Mutations of a nanobody at the surface of an archaeal UL30 protein

The surface covered by the binder was a patch of helices, strands and loops on a UL30 family ribosomal protein from a Micrarchaeota archaeon, where nonpolar side chains lay among polar and charged ones. The binder was a 112-residue nanobody. All structures and effects described here came from computation, and none was measured by experiment.

Target sequence, possibly one domain of the protein: MLIAIIRVRGSIGVTHKVAETMKQLHLTRKNHCVVIEETETLKGMLQKVKDYVTWGELTEETNKKISAKGKQPYRLNPPKGGFKGSIKQPYPKGALGNRKEKINDLVNRML

Starting nanobody: EVQLVESGGGLVQAGGSLRLSCVASGITDLSPNMAWYRQPPGNERDWVATIFFPGIFYADSVKGRFTVSRDNAKNTLYLQMNSLEPEDTATYYCWDRDSGIWGQGTLVTVSS

Predicted structure:
Amino acid sequence: MLIAIIRVRGSIGVTHKVAETMKQLHLTRKNHCVVIEETETLKGMLQKVKDYVTWGELTEETNKKISAKGKQPYRLNPPKGGFKGSIKQPYPKGALGNRKEKINDLVNRML
Amino acid sequence: EVQLVESGGGLVQAGGSLRLSCVASGITDLSPNMAWYRQPPGNERDWVATIFFPGIFYADSVKGRFTVSRDNAKNTLYLQMNSLEPEDTATYYCWDRDSGIWGQGTLVTVSS
């Protein structure tokens, strides 16, 4: 199962633990996106960085579209219409954390 | 002209170990985004591990038994497989996730 992970917040004030996890995920800049297989290890990594990223299950259709951008991490545009919520609060009130299948809508607004 | 060639497969008894190699040619640097897949006989390809340097990710079924590594000087990706089980029997493929190029595979057979 493919997961898309998007960095929402920048690097100011992040702990060393968060910065190291972001480096391992290749999510070192805002609006970068990676697509990777879901595992228990990835779920643990996402919990460490949950205050800086949003993620969810990627459909085959959306994966095909984003893959056309070339190499990962994908350098996405800021989302059309914004993140539709605070970048400091979890989805659905804000932009952060697991947004399940709604990640596909966000990716498409960032292409 | 990028080519990937796997080697190191063979017959091994359960509990044994093998190290697979994937040699890349036609590139100056090994892609930072490589993976191992396997295809059990009569089944679809299953993901085994991804190296997205510096990140390394494993399928839950192989975590703790398999280790991915790379030697950039040799343009080679490795898969160290320990504590092999009959369920690990498959043709193992390396894959450059950025270019989409697959190797031809190397067969691993684990007997009980």

Residues were numbered sequentially along each chain, not by an antibody scheme. In the starting model, the binder's CDR2 loop laid Phe52, Phe53, Pro54 and Phe57 against the target around its Leu25, His26 and Met45. CDR3 reached target Val35 and Lys71, and the framework met target Glu37, Thr39, Glu40 and Thr41. Each step mutated the running best binder and was compared with it.

The first step evaluated Asn33Tyr in CDR1, and the resulting binder was predicted to bind more loosely than the starting design. Asn33 had only grazed target Gln72. With the larger tyrosine, no reliable pose emerged, leaving the cause unclear, and the mutation was discarded.

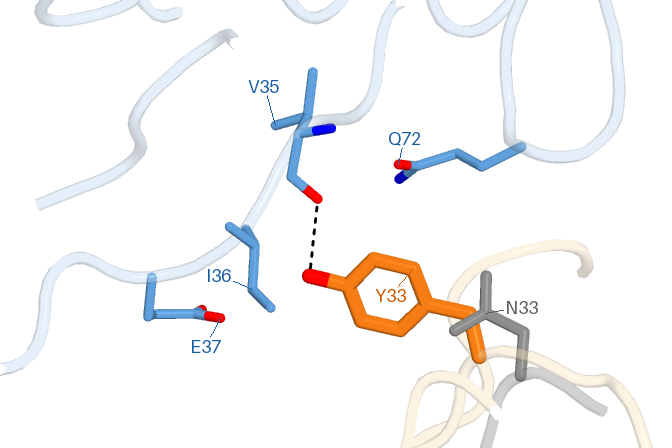
Asn33Tyr beside target Val35, Ile36, Glu37 and Gln72, with the old side chain gray, the new one orange and target residues blue. Only one of the repeated predictions is pictured each time, with dashes for its possible hydrogen bonds; a bond that most other predictions lack is treated as absent in the text.

In the variant combining Pro32Asn in CDR1 and Asp98Glu in CDR3, the predicted interaction was strengthened. Pro32 had made no lasting contact, whereas Asn32 hydrogen-bonded to target His26 and the backbone of Gln72. The longer Glu98 kept its predecessor's packing on target Lys71 and added Gly70. The pose shifted, drawing binder Asn33 toward the same target loop and loosening Pro54 from the surface. Both mutations were kept, their contributions unseparated.

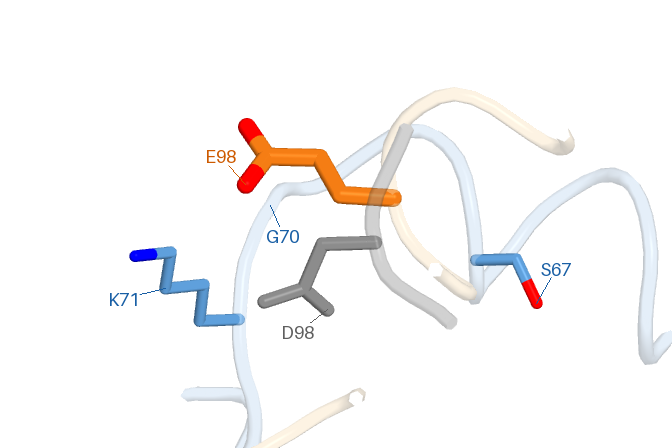
Asp98Glu near target Ser67, Gly70 and Lys71.

Pro54Asp with Phe57Leu, both in CDR2, reduced predicted target engagement. Pro54 had been marginal, but Phe57 had covered target Leu25, Ile36 and Met45. Leucine may have been too small for that nonpolar patch, although the variant could not be placed with confidence and either mutation could have been responsible. Neither was retained.

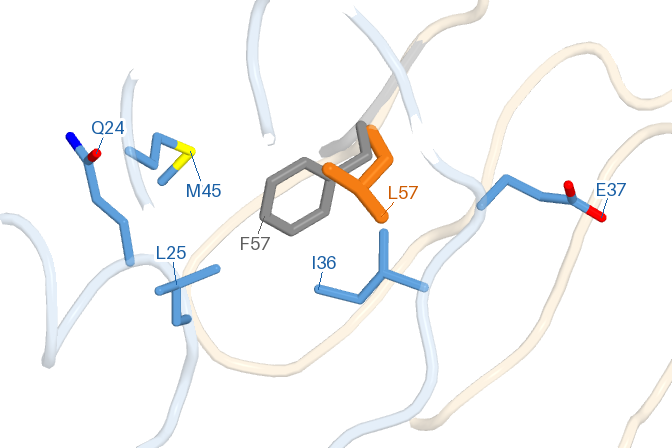
Phe57Leu with target Gln24, Leu25, Ile36, Glu37 and Met45.

Asp29Glu in CDR1 was evaluated next and gave a much looser predicted binder. Asp29 had only brushed target Lys71, and the variant had no dependable pose. So faint a contact did not explain the loss, and aspartate remained.

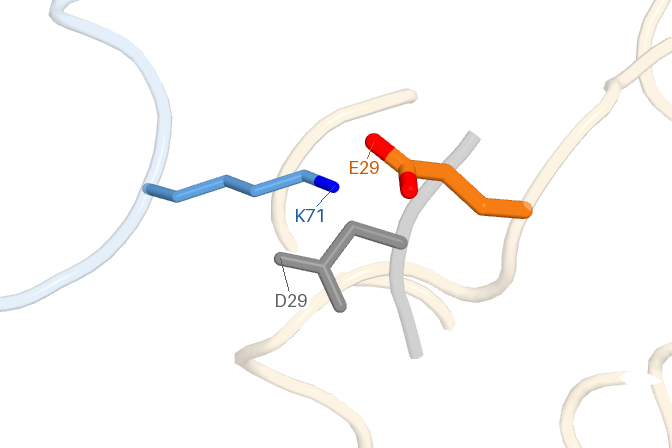
Asp29Glu near target Lys71.

In the Asp29Asn and Phe53Met variant, the modelled interaction was greatly weakened. The pair removed a negative charge near target Lys71 and an aromatic ring from a residue whose backbone had hydrogen-bonded to target His26. Without a trustworthy pose the effects could not be separated, and the pair was dropped.

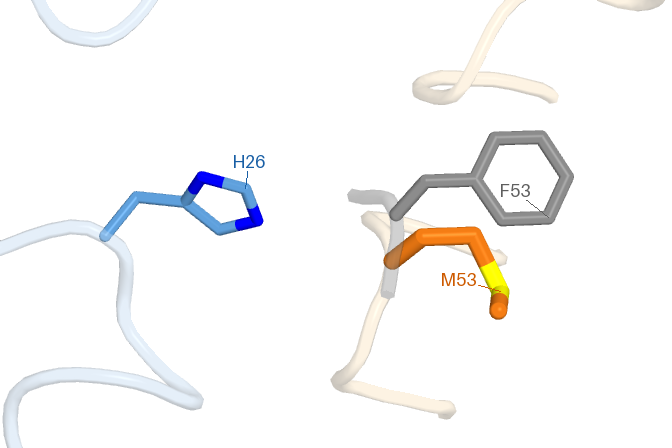
Phe53Met beside target His26.

The effect of Phe53Leu with Tyr58His, both in CDR2, was a decline in predicted engagement. Tyr58 had scarcely reached target Thr39, and leucine could in principle have preserved the backbone bond from position 53 to target His26. The model settled on no clear arrangement, however, and the running best stood.

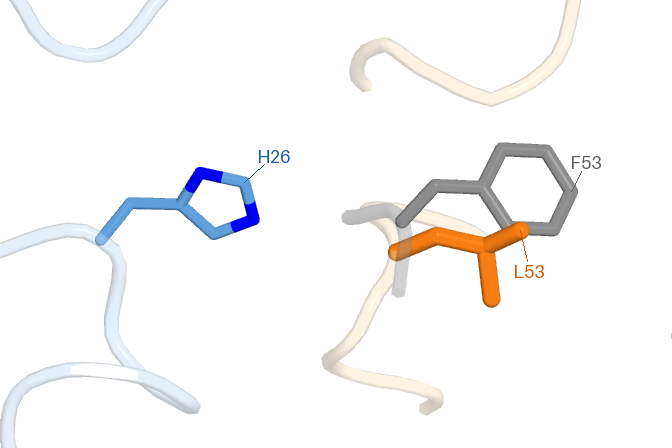
Phe53Leu beside target His26.

The following step evaluated Pro54Glu with Gly55Leu in CDR2, and the result was a tighter predicted binder. Glu54 hydrogen-bonded to target His26, which proline had hardly touched. Leu55 packed on target Gln24 and Met45, plausibly burying surface that glycine had left open. Elsewhere, binder Phe53 settled on His26 and Tyr37 bonded to target Glu37, while binder Asn32 and Asn33 released the target's Gln72 backbone, Asn33 bonding to that of Val35 instead. Both mutations were carried forward.

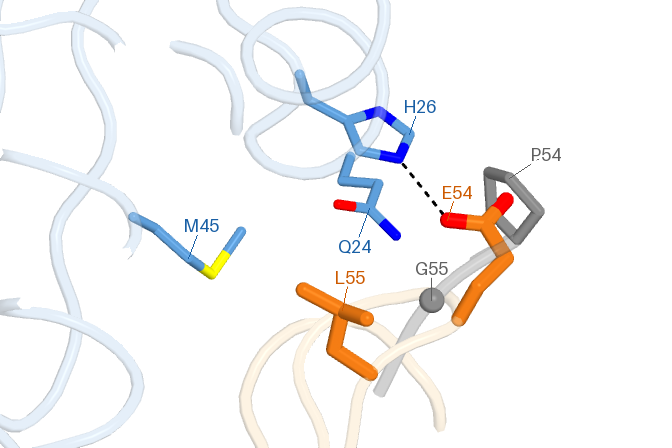
Pro54Glu and Gly55Leu with target Gln24, His26 and Met45.

In the Phe53Leu and Leu55Phe variant, the computed interaction was much weaker. Leu53 still packed on target His26 and Gln72, but Phe55 exchanged target Met45 for His26 while keeping Gln24, and binder Phe57 lost target Leu42. A new salt bridge from binder Asp29 to target Lys71 did not compensate. Poorer coverage of the nonpolar patch was a plausible cause, though neither mutation was isolated. Both were rejected.

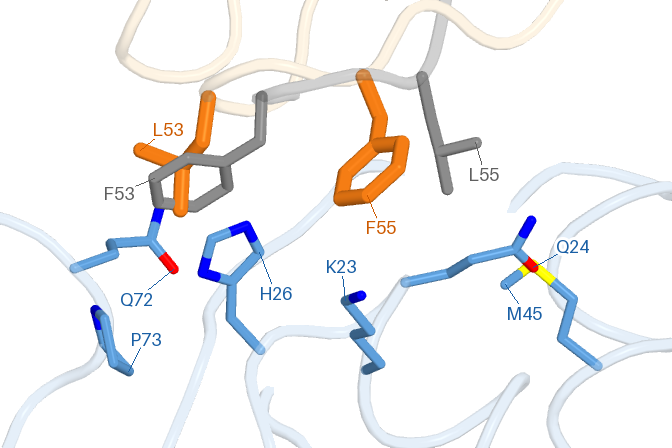
Phe53Leu and Leu55Phe with target Gln24, His26, Met45 and Gln72.

Phe52Gln in CDR2 with Arg97Ser in CDR3 sharply reduced predicted engagement. Phe52 had rested on target Leu25, Val34 and Ile36. Arg97 had packed on target Leu2 and Val35 while hydrogen-bonding to Asn63, Ser67 and Tyr74. Glutamine was probably a poor match for the first, nonpolar site and serine too short for the second, but no credible pose was obtained. The pair was set aside.

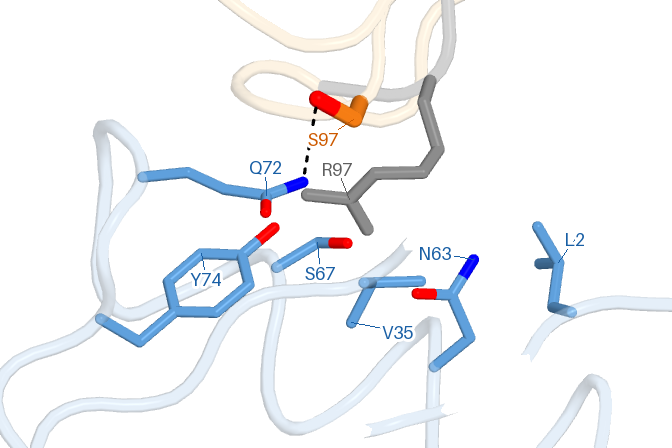
Arg97Ser with target Leu2, Val35, Asn63, Ser67 and Tyr74.

When Asn33Phe was evaluated, the resulting binder was predicted to be about as tight as the running best. A hydrogen bond to the backbone of target Val35 gave way to packing on target Ile36, apparently an even trade. Asparagine was kept.

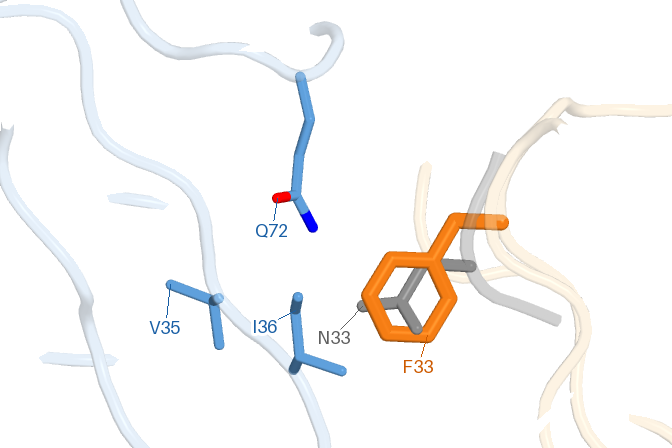
Asn33Phe near target Val35, Ile36 and Gln72.

In the variant joining Asn33Phe to Phe57Tyr, the predicted interaction was weakened. Phe33 packed on target Leu2, Val35 and Ile36. Tyr57 kept target Ile36 but left Thr41, Leu42 and Met45 for Glu37 and Thr39, hydrogen-bonding to the Glu37 backbone, and binder Leu55 lost target Gln24. Since Asn33Phe alone had been neutral, the tyrosine was the likelier cause, its hydroxyl perhaps steering the ring off the nonpolar patch. The variant was not adopted.

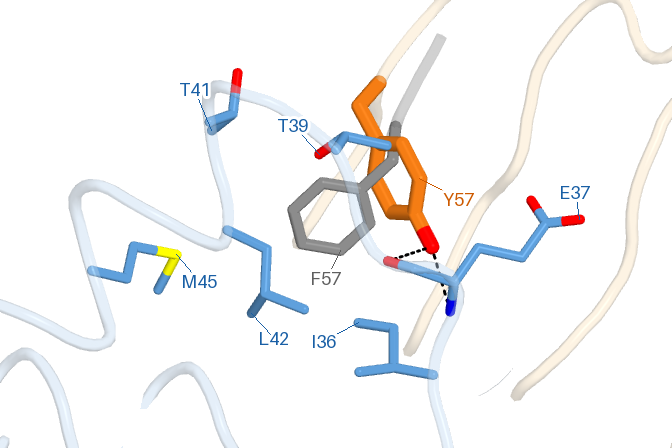
Phe57Tyr with target Ile36, Glu37, Thr39, Thr41, Leu42 and Met45.

Asp29Glu, applied now to the binder carrying Glu54 and Leu55, greatly improved predicted engagement. Glu29 made no steady contact, even with target Lys71, which aspartate had grazed. Binder Asn33 moved its hydrogen bond from target Val35 to Gln72, binder Phe52 gained packing on Gln72, and binder Tyr37 released target Glu37. The benefit therefore seemed indirect, and the contacts did not explain why the same mutation had earlier done the opposite. It entered the running best.

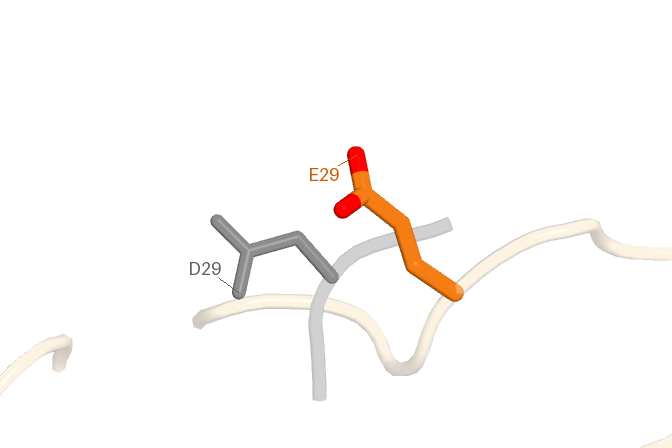
Asp29Glu, with no target residue close enough to be drawn.

Glu54Asp was then evaluated and gave a binder of about the same predicted strength. The shorter aspartate lost the hydrogen bond to target His26 and found no other partner, suggesting that this bond contributed little. Glutamate stayed.

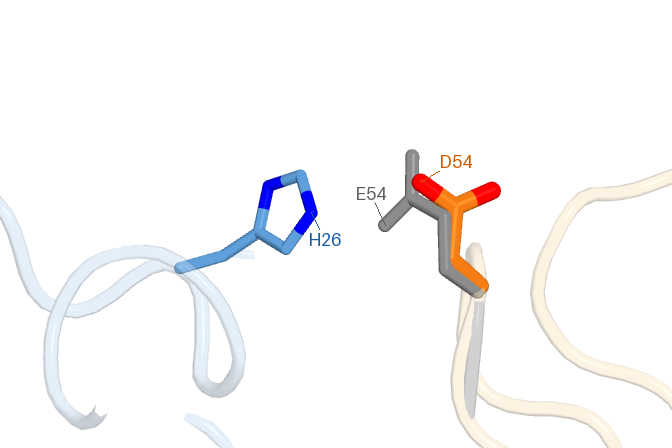
Glu54Asp near target His26.

In the Phe53Thr and Leu55Gln variant, the modelled interaction was severely weakened. Phe53 had lain against target His26 and Gln72, and Leu55 against Gln24 and Met45. The more polar replacements presumably covered these surfaces less well, though the complex could not be modelled reliably. Neither was kept.

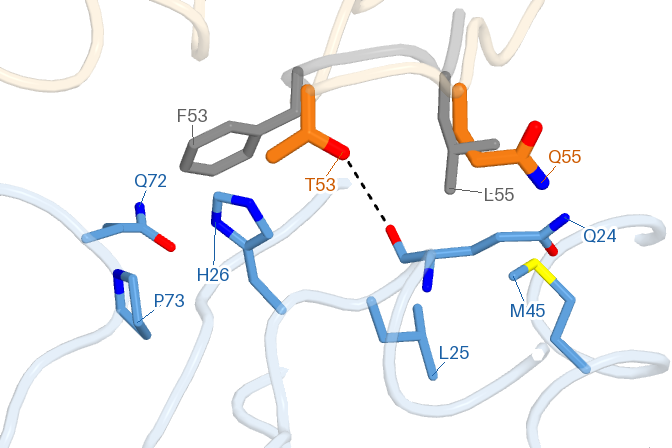
Phe53Thr and Leu55Gln with target Gln24, His26, Met45 and Gln72.

The effect of Leu55Ala was a large fall in predicted engagement. Alanine held neither target Gln24 nor Met45. This single mutation isolated the value of leucine, and implied that it, more than Glu54, had supplied the gain when the two arrived together. Leu55 was retained.

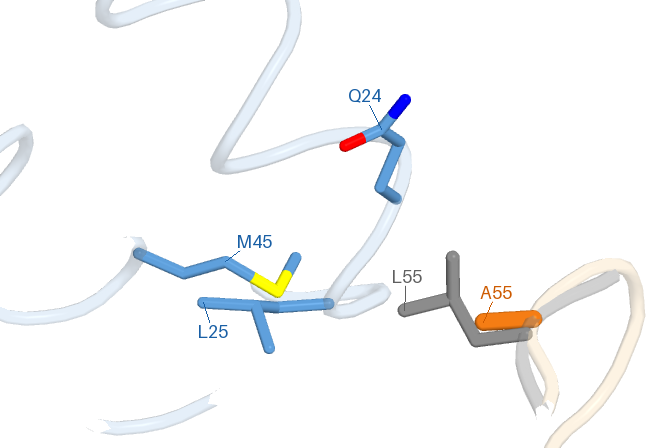
Leu55Ala with target Gln24, Leu25 and Met45.

Evaluation of Asn33Thr yielded a tighter predicted binder than the running best. Threonine preserved the hydrogen bond to target Gln72, and binder Asn32 regained its bond to that residue's backbone, although binder Arg97 lost its bond to target Ser67. The compact side chain may have helped CDR1 sit against this loop. The mutation was carried forward.

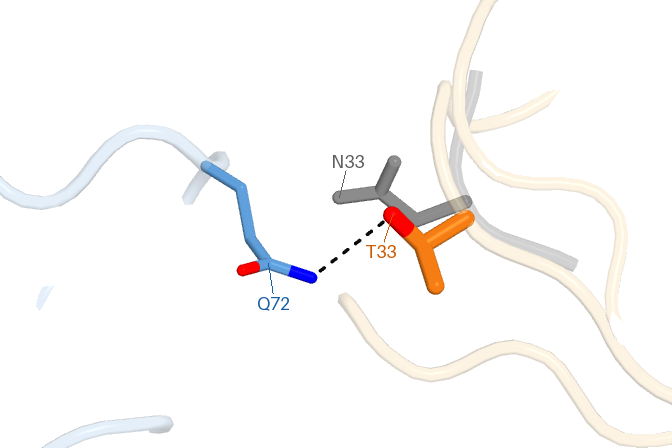
Asn33Thr beside target Gln72.

In the Arg97Leu variant, the predicted interaction was greatly weakened. Arginine had packed on target Val35 and Gln72 and hydrogen-bonded to Asn63 and Tyr74. Leucine packed on target Leu2 and Val35 but had no polar tip for such bonds. Binder Phe52, Phe57 and Lys63 also lost contacts, and new ones from binder Glu29, Leu30 and Tyr37 did not make up the deficit. The site appeared to need both reach and hydrogen bonding, and arginine remained.

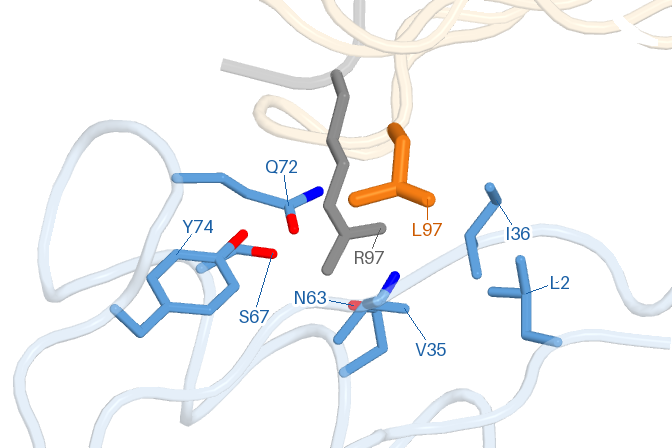
Arg97Leu with target Leu2, Val35, Asn63, Gln72 and Tyr74.

The best design overall carried Asp29Glu, Pro32Asn, Asn33Thr, Pro54Glu, Gly55Leu and Asp98Glu. Its interface was modelled with confidence, and it was predicted to bind far more tightly than the starting nanobody.

Final nanobody: EVQLVESGGGLVQAGGSLRLSCVASGITELSNTMAWYRQPPGNERDWVATIFFELIFYADSVKGRFTVSRDNAKNTLYLQMNSLEPEDTATYYCWDRESGIWGQGTLVTVSS

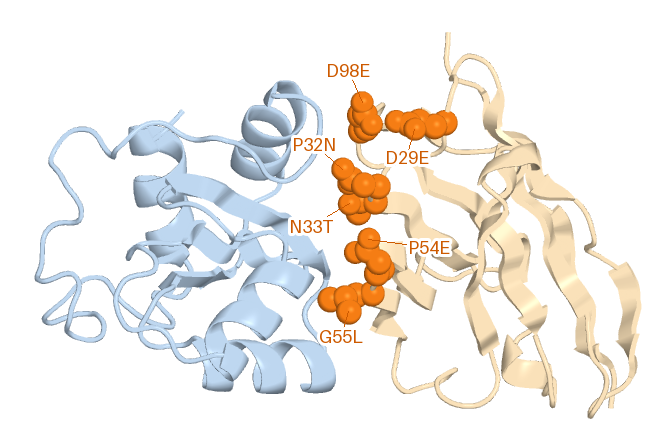
The whole final complex, with the target pale blue, the binder pale orange and the side chains that differ from the start as orange spheres.

Taken together, the predictions favored a nonpolar CDR2 face: Phe52 on target Leu25, Val34 and Ile36, Leu55 on Gln24 and Met45, and Phe57 on Ile36, Leu42 and Met45. They also favored Phe53 against target His26 and Gln72, although it was never mutated alone. Around this core, they preferred a long hydrogen-bonding arginine at binder position 97, reaching target Asn63 and Tyr74, and small polar residues at positions 32 and 33, facing target Gln72. Binder Trp47, Lys63 and Glu98 completed the rim, at target Glu37 and Thr39, Thr41, and Lys71 respectively. Position 54 accepted either acidic residue, while glutamate at 29 was favored only once CDR2 had changed. The changes to avoid, on these predictions, were shrinking Leu55, adding a hydroxyl to Phe57, removing the polar tip of Arg97 and, less certainly, replacing Phe52 or Phe53.